# An antibody Fv against a DOD-type homing endonuclease domain-containing protein

The binder covered a helix, a neighboring loop and short stretches of strand on its target, a DOD-type homing endonuclease domain-containing protein. This surface was largely hydrophobic, with scattered polar and charged residues. All structures and outcomes here came from a structural model and remain unverified predictions.

Target sequence: MGNPKLTGILTVTPGRNVIEGLESYFAANGCVRIADSARRNAEGQKYKKGYEVRLVAASLDELFDIQGLLVEAGLSFGRPYVKARRIVQPIYGRDNVKRFLELMGESLDI

Starting binder: VH: QVQLVQSGAEVKKPGASVKVSCKAFGYTFTDYSVHWVRQAPGQGLEWVGWIIPELDLTNYAQKFQGRVTMTRDTSISTAYMELSRLRSDDTAVYYCARAEFFDYDLDIWGQGTMVTVSS VL: DIQMTQSPSSVSASVGDRVTIACRASESVNGYLNWYQQRPGKAPQLLIYAASSLQSGVPSRFSGSGSGTDFTLTINSLQPEDFATYYCQQGILEYLTFGGGTKLEIK

The predicted pose of the binder on its target:
């Protein structure tokens, strides 16, 4: 599930409204999982924790809005899932997570 | 064996409602979504909507908004589709089908329920 | 709305023939394109998902390819049980859309 909106793919250079929309969702209930680089170097292939940003949607309308914003931002994202009766929109992978966090004004050494 | 078993054929007059059931066997009903797809005689497939039973969450095709209601009873692993204010062009076979949540790979289909709407 | 156009609408072929069916989306579906087979009087069955992945139990004579807006189902060496109607389907975001179908008939 890569393209969340039926109306098309926008450019990878997101507008201010796209960034502000994603910031709102991220600030509300966003969660970040980041691979521990020290443990990855020390443990090698045994260290399996991946990079993930989780955005929580309170409704289907929010889920579809989040997906549209991610498409407009040029970000790939994973299939939504249900956890603890909440809808979660994941963004997987180091490059995608790094790009997302950069758009949010965060700076991570990953 | 994983399967979906639907209720029997229905004959209705215009203006009536119909409620079709879809009972799941051989898998955990609340781990999957149920889609409804219809097919008029001699025509192609038309998606009606889906329900996520675990959340009682529904999503309907725009064409059916206001006329369709999808429900479920998790205690008997059964999904339902009710279509109201029936018209003759609602005559079709109605299928239920399974997918993972927020997924559109319809991997298991029910046998279909013929709904005939005639004056 | 993403519209799905299948071609041809019907095709006549013989056992042993190779048949290609095309599906075009009005917008990119990002590889989320499925193929279904429907035999007369039966429910559809999933053949191919994600453009090219064969569903479990589907014979290897079936293959899918394509990306973006243009997708193809190929059936090599047709068998008698392959005479059916084939549907492409996209399902991204809010809505699921089927193509109009391609009826494969014995010549």
């Amino acid at each position: 599930m890569g393209n969340p909106k039926l109306t098309g793919i926008l450019t990878v250079t997101p507008g201010r409204n796209v960034i502000e929309g994603l910031e709102s969702y991220f600030a509300a209930n966003g969660c970040v999982r980041i691979a521990d680089s020290a443990r990855r170097n020390a443990e090698g292939q045994k260290y399996k924790k991946g990079y993930e940003v989780r955005l929580v949607a309170a409704s289907l309308d929010e889920l579809f809005d989040i997906q549209g914003l991610l498409v407009e931002a040029g970000l790939s994202f994973g299939r939504p899932y249900v956890k603890a009766r909440r809808i979660v929109q994941p963004i997987y992978g180091r490059d995608n997570v790094k790009r997302f966090l950069e758009l949010m004004g965060e700076s991570l050494d990953i | 064996q994983v399967q979906l078993v639907q209720s029997g054929a229905e004959v209705k007059k215009p203006g009536a409602s119909v409620k079709v059931s879809c009972k799941a066997f051989g898998y955990t009903f609340t781990d999957y979504s149920v889609h409804w797809v219809r097919q008029a005689p001699g025509q192609g497939l038309e998606w009606v909507g889906w329900i996520i039973p675990e959340l009682d969450l529904t999503n309907y095709a725009q064409k059916f908004q206001g006329r369709v209601t999808m429900t479920r009873d998790t205690s008997i692993s059964t999904a339902y589709m009710e279509l109201s204010r029936l018209r003759s062009d609602d005559t079709a076979v109605y299928y239920c089908a399974r997918a993972e949540f927020f997924d559109y790979d319809l991997d298991i289909w029910g046998q279909g329920t013929m709904v005939t709407v005639s004056s | 709305d993403i519209q799905m156009t299948q071609s041809p609408s019907s095709v006549s072929a013989s056992v042993g023939d190779r048949v290609t069916i095309a599906c075009r989306a009005s917008e990119s579906v990002n590889g989320y394109l499925n193929w279904y087979q429907q035999r007369p009087g039966k429910a559809p069955q999933l053949l191919i998902y994600a453009a090219s992945s064969l569903q479990s139990g589907v014979p290897s004579r079936f293959s899918g390819s394509g990306s973006g807006t243009d997708f193809t189902l190929t059936i090599n060496s047709l068998q008698p049980e392959d005479f059916a109607t084939y549907y492409c389907q996209q399902g991204i975001l809010e809505y699921l859309t089927f193509g109009g179908g391609t009826k494969l008939e014995i010549k």

Residues are numbered sequentially along each chain, without an antibody numbering scheme. Each trial was built on, and compared with, the working design, the best variant up to that point.

## Along the target's helix and loop

Trial 1 swapped light-chain Tyr32 to Trp and Glu94 to Arg. The tyrosine had no stable contact, and the glutamate lay against target Phe64. Checked in silico, the pair looked like an upgrade and was kept. The pose shifted, the tryptophan covered target Phe77, Gly78 and Arg79, and the arginine added a salt bridge to target Asp61 while staying on Phe64. A broader ring and a complementary charge could each have helped.

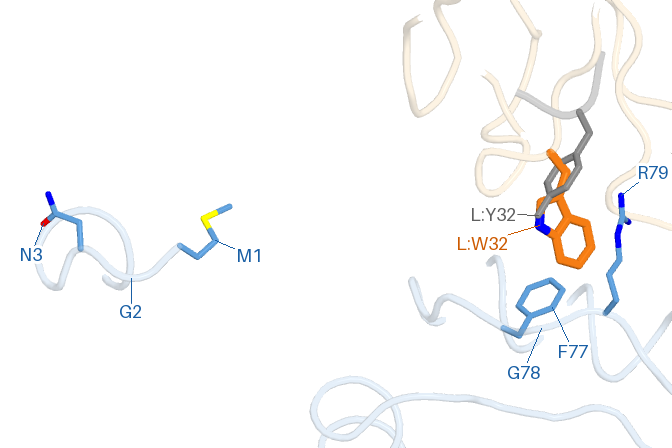
Light-chain Tyr32 (gray) to Trp (orange), with target residues including Phe77, Gly78 and Arg79 in blue. These views use one predicted model apiece and draw its polar contacts as dashes; the text goes by what most predictions agree on, which may be fewer bonds.

Trial 2 swapped heavy-chain Tyr104, which grazed target Arg79, to Gly. This seemed to leave predicted affinity intact, and the working design stayed unchanged. Glycine made no lasting contact, while heavy-chain Leu55 reached target Ile87 and heavy-chain Asn59 reached target Leu60. The ring probably contributed little, or those gains offset its loss.

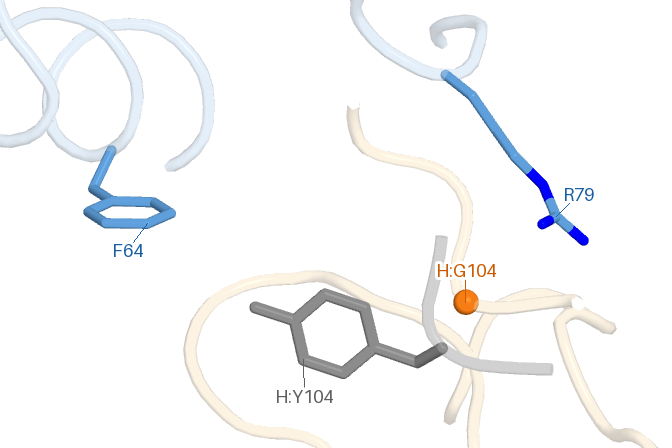
Heavy-chain Tyr104 to Gly, with target Phe64 and Arg79.

Trial 3 swapped light-chain Asn30, hydrogen-bonded to the backbone of target Phe77, to Gln. After the swap, the binder was predicted to bind much more tightly, and it became the working design. Glutamine bonded to the backbone of target Leu75 instead, and light-chain Leu93 gained contact with target Val71. The extra methylene may have let the amide hold the loop while the light chain settled against the helix.

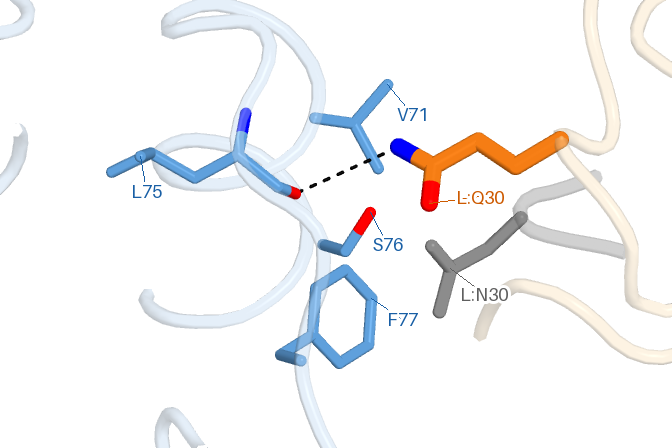
Light-chain Asn30 to Gln, with target Val71, Leu75, Ser76 and Phe77.

Trial 4 swapped heavy-chain Leu57 to Met and light-chain Gln30 to Trp. The leucine had rested on target Leu60, and the glutamine had held the target Leu75 backbone. The bottom line was far poorer predicted binding, and both swaps were dropped. Methionine added target Ile87, and tryptophan traded the hydrogen bond for contact with target Val71 and Phe77. Elsewhere, heavy-chain Trp50 left target Leu60 and heavy-chain Phe102 left target Val82, suggesting that the new side chains disturbed the wider fit.

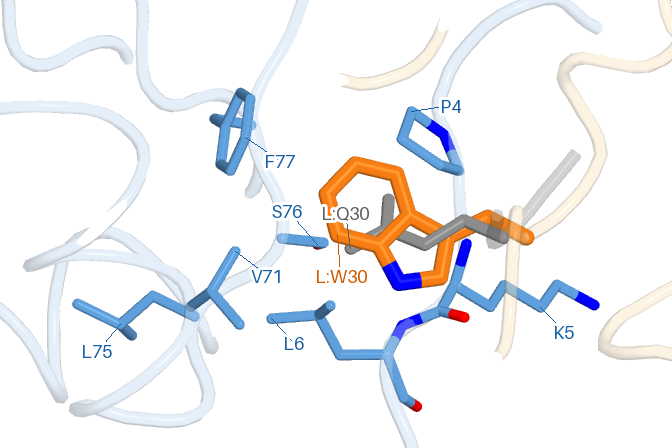
Light-chain Gln30 to Trp, with target residues including Val71, Leu75 and Phe77.

## Around target Arg79

Trial 5 swapped heavy-chain Tyr104, then lying against target Arg79, to Glu. The variant behaved as a weaker binder in the model and was set aside. Glutamate formed a salt bridge with that arginine, but light-chain Gly91 lost its backbone hydrogen bond there, light-chain Gln30 moved from target Leu75 to Phe77, and light-chain Ile92 left target Val71. The new charge pair apparently did not repay this rearrangement.

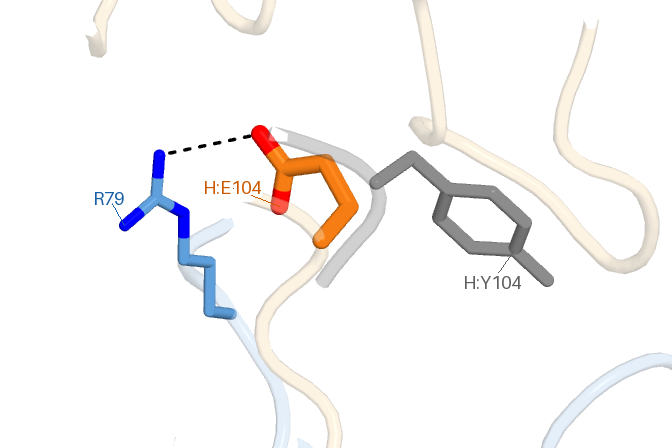
Heavy-chain Tyr104 to Glu, with target Arg79.

Trial 6 swapped heavy-chain Asp103 to Leu and light-chain Arg94 to Ala. The old residues had formed salt bridges with target Arg79 and Asp61, respectively. The in silico check indicated a large downgrade, so neither swap was kept. Leucine lay against target Arg79 and made a backbone hydrogen bond to it, and alanine retained contact with target Phe64. Losing the two bridges plausibly hurt, though their separate costs were unresolved.

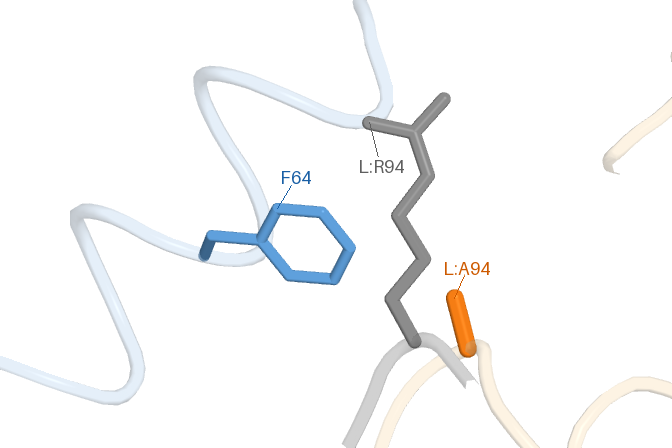
Light-chain Arg94 to Ala beside target Phe64, with the old binder overlaid on the new pose.

Trial 7 swapped heavy-chain Thr58 to Ile and Asp103 to Ser. The threonine had only brushed target Leu60, while the aspartate had paired with target Arg79. Together the swaps seemed to enhance computed affinity, and both were carried forward. Isoleucine remained peripheral, serine stayed against target Arg79, and heavy-chain Glu100 took over the salt bridge. A small neutral residue may have made way for a different acidic partner, but neither swap was tested alone.

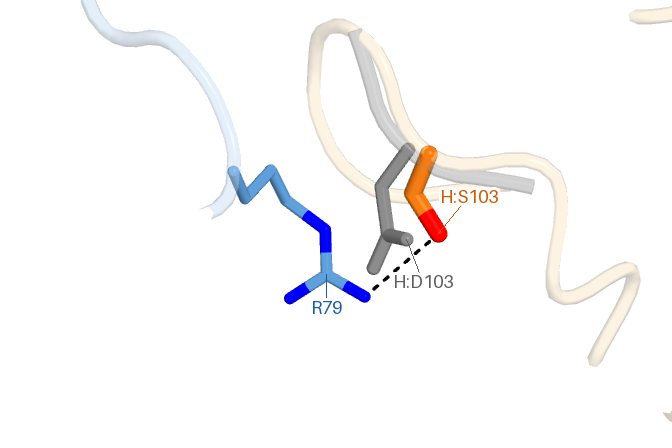
Heavy-chain Asp103 to Ser, with target Arg79.

## The hydrophobic surface from strands to helix

Trial 8 swapped heavy-chain Glu100 to Tyr and Phe102 to Val. The glutamate had paired with target Arg79, and the phenylalanine had nestled among target Leu63, Pro80, Tyr81, Val82 and Ile87. Afterward, the binder was expected to bind much more loosely, and the pair was discarded. Tyrosine merely skimmed target Met1, and valine held only target Pro80. The lost charge pair and the underfilled hydrophobic patch were both plausible causes.

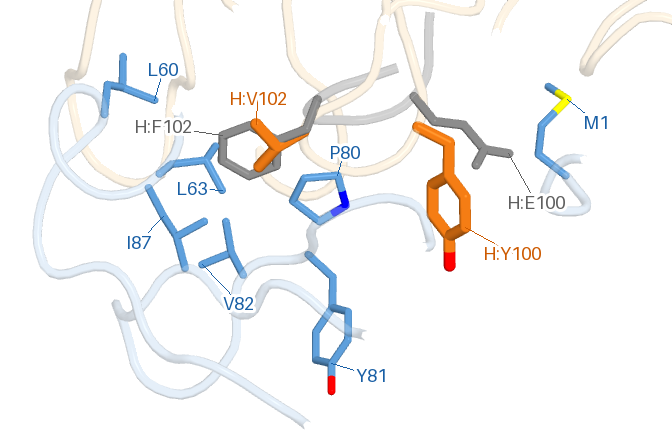
Heavy-chain Phe102 to Val and Glu100 to Tyr, with target residues including Met1, Leu63, Pro80 and Ile87.

Trial 9 swapped heavy-chain Tyr104 to Leu and light-chain Ile92 to Pro. The tyrosine had grazed target Phe64, and the isoleucine had leaned on target Val71. The net result was much poorer modelled binding, so the working design stood. Leucine scarcely reached target Arg79, and proline had no stable contact. The pose shifted, breaking the heavy-chain Glu100 salt bridge and the light-chain Gln30 hydrogen bond. Proline's constrained backbone may have reshaped its loop, although the leucine could have contributed.

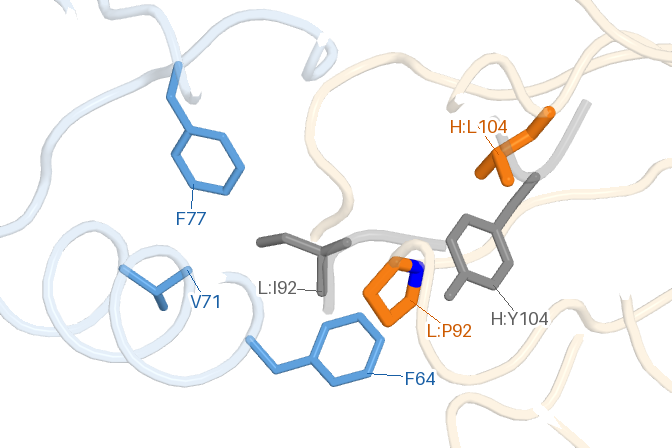
Light-chain Ile92 to Pro and heavy-chain Tyr104 to Leu, with target Phe64, Val71 and Phe77.

Trial 10 swapped heavy-chain Asn59 to Val and Phe101 to Gln. The asparagine had rested on target Phe64, and the phenylalanine had brushed target Arg79 and Pro80. In the model, the variant behaved about like the working design and was not adopted. Valine preserved the Phe64 contact, and glutamine lightly touched target Pro80 and Val82. Neither position appeared to depend on its original chemistry.

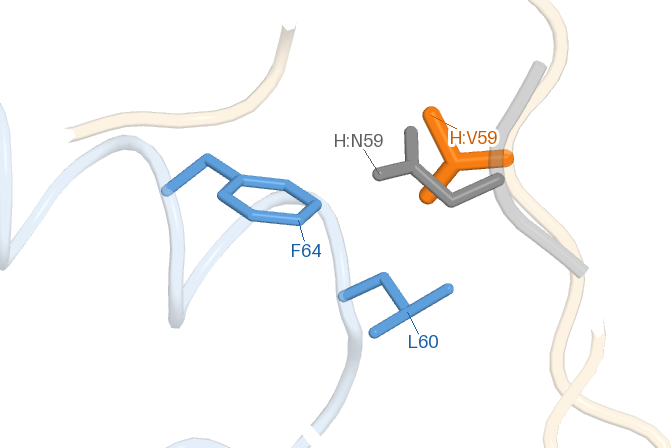
Heavy-chain Asn59 to Val, with target Leu60 and Phe64.

Trial 11 swapped heavy-chain Phe102 to Met and Ser103 to Lys. The phenylalanine had filled the patch around target Pro80, with the serine against target Arg79. Checked computationally, this looked like a steep downgrade and was rejected. Methionine kept target Leu63 and Pro80 but missed the strand residues. Lysine lay against target Arg79, which lost its bridge to heavy-chain Glu100. Removing the ring, bringing like charges together, or both probably accounted for the decline.

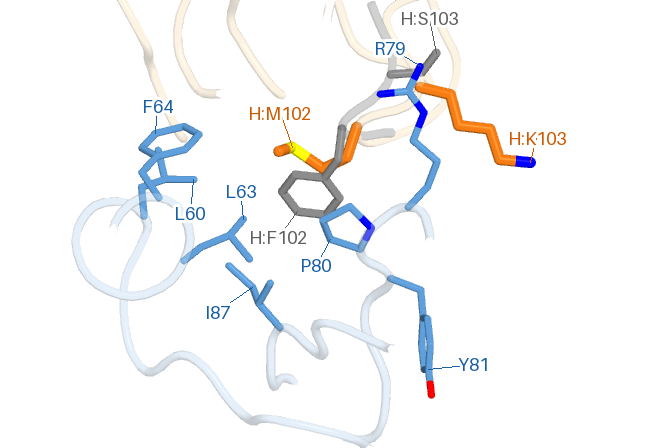
Heavy-chain Phe102 to Met and Ser103 to Lys, with target residues including Leu63, Arg79, Pro80 and Ile87.

## The helix face and the light-chain edge

Trial 12 swapped heavy-chain Asn59 to Ile and light-chain Ile92 to Leu. The old residues had touched target Phe64 and Val71, respectively. The swaps seemed to diminish predicted affinity and were not kept. Both contacts survived, with the new isoleucine adding target Leu60 and the leucine adding target Phe77. However, light-chain Leu93 came off target Val71, so the extra hydrophobic contact may have come at the expense of fit.

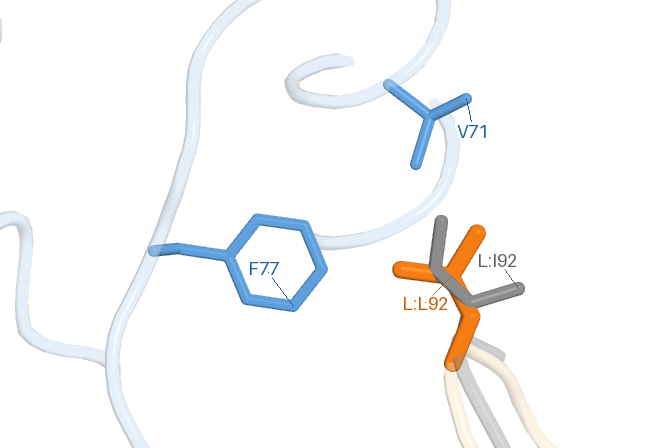
Light-chain Ile92 to Leu, with target Val71 and Phe77.

Trial 13 swapped heavy-chain Phe101 to Pro and again light-chain Ile92 to Leu. The phenylalanine had skimmed target Arg79 and Pro80, and the isoleucine had sat on target Val71. After these swaps, the binder was predicted to bind about as before, and the working design was retained. Proline grazed target Pro80, and leucine again spanned target Val71 and Phe77, this time without dislodging light-chain Leu93. This hinted that the decline in trial 12 involved heavy-chain Ile59, alone or in combination.

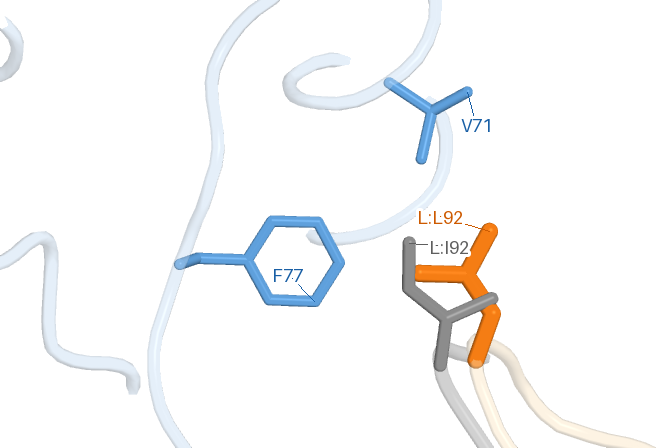
Light-chain Ile92 to Leu, beside target Val71 and Phe77.

Trial 14 swapped heavy-chain Trp50 to Val and light-chain Arg94 to Met. The tryptophan had covered target Leu60, and the arginine had engaged target Asp61 and Phe64. The bottom line was far weaker computed binding, and both swaps were dropped. Valine made no steady contact, and methionine kept target Phe64 without the salt bridge. The pose shifted and heavy-chain Glu100 lost its bridge too, suggesting that one or both original residues helped position the binder.

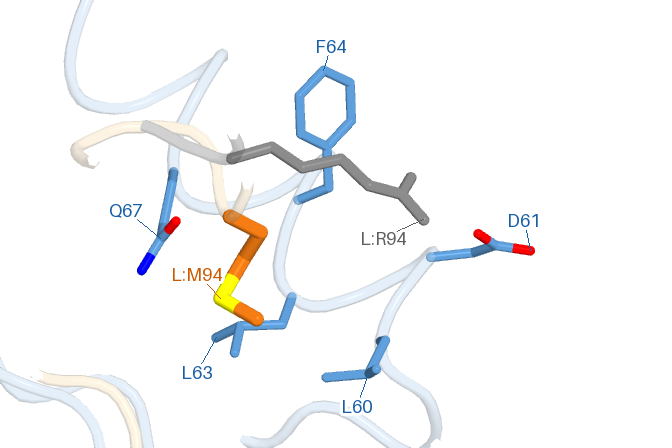
Light-chain Arg94 to Met, with target residues including Leu60, Asp61 and Phe64.

Trial 15 swapped light-chain Gln30 to Asn and Trp32 to Tyr, restoring the starting residues. The glutamine had bonded to the target Leu75 backbone, while the tryptophan by then only brushed target Phe77. The variant behaved as a poorer binder in the model and was set aside. Asparagine kept the Leu75 bond and tyrosine added one to the target Phe77 backbone, so hydrogen bonding did not explain the result. Light-chain Leu93 lost target Val71, consistent with glutamine's length helping to seat the light chain.

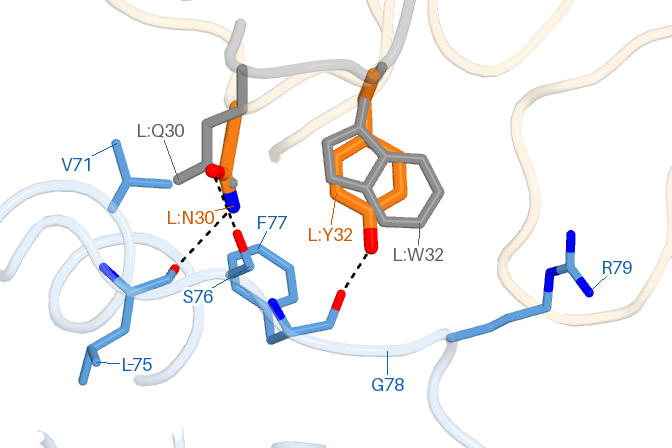
Light-chain Trp32 to Tyr and Gln30 to Asn, with target residues including Val71, Leu75 and Phe77.

## The whole interface

The best design came from trial 7 and carried light-chain Gln30, Trp32 and Arg94 with heavy-chain Ile58 and Ser103. It was predicted to bind far better than the start, and its interface was modelled with confidence.

Final binder: VH: QVQLVQSGAEVKKPGASVKVSCKAFGYTFTDYSVHWVRQAPGQGLEWVGWIIPELDLINYAQKFQGRVTMTRDTSISTAYMELSRLRSDDTAVYYCARAEFFSYDLDIWGQGTMVTVSS VL: DIQMTQSPSSVSASVGDRVTIACRASESVQGWLNWYQQRPGKAPQLLIYAASSLQSGVPSRFSGSGSGTDFTLTINSLQPEDFATYYCQQGILRYLTFGGGTKLEIK

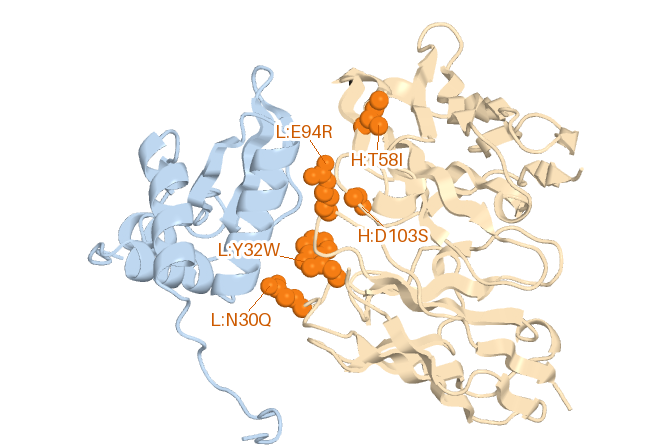
The final complex, with the target in pale blue, the binder in pale orange and side chains that differ from the start as orange spheres.

The predictions favored an aromatic ring at heavy-chain 102, spanning target Leu63, Pro80 and the strands. Around target Arg79, they favored acidic partners at heavy-chain 100 and 105, with a small neutral residue at 103. Along the helix, the preferred design placed hydrophobic heavy-chain Trp50 and Leu57 on target Leu60, light-chain Ile92 and Leu93 on target Val71, and a long, positive light-chain Arg94 across target Phe64 and Asp61. Glutamine at light-chain 30, bonded to the loop backbone, gave the only gain traced to a single swap.

Heavy-chain 101 tolerated very different side chains, and heavy-chain 104 tolerated glycine but not glutamate. On the less direct evidence of paired swaps, the predictions disfavored shrinking heavy-chain 50 or 102, removing the charge at heavy-chain 100 or light-chain 94, and placing lysine at heavy-chain 103, tryptophan at light-chain 30 or proline at light-chain 92.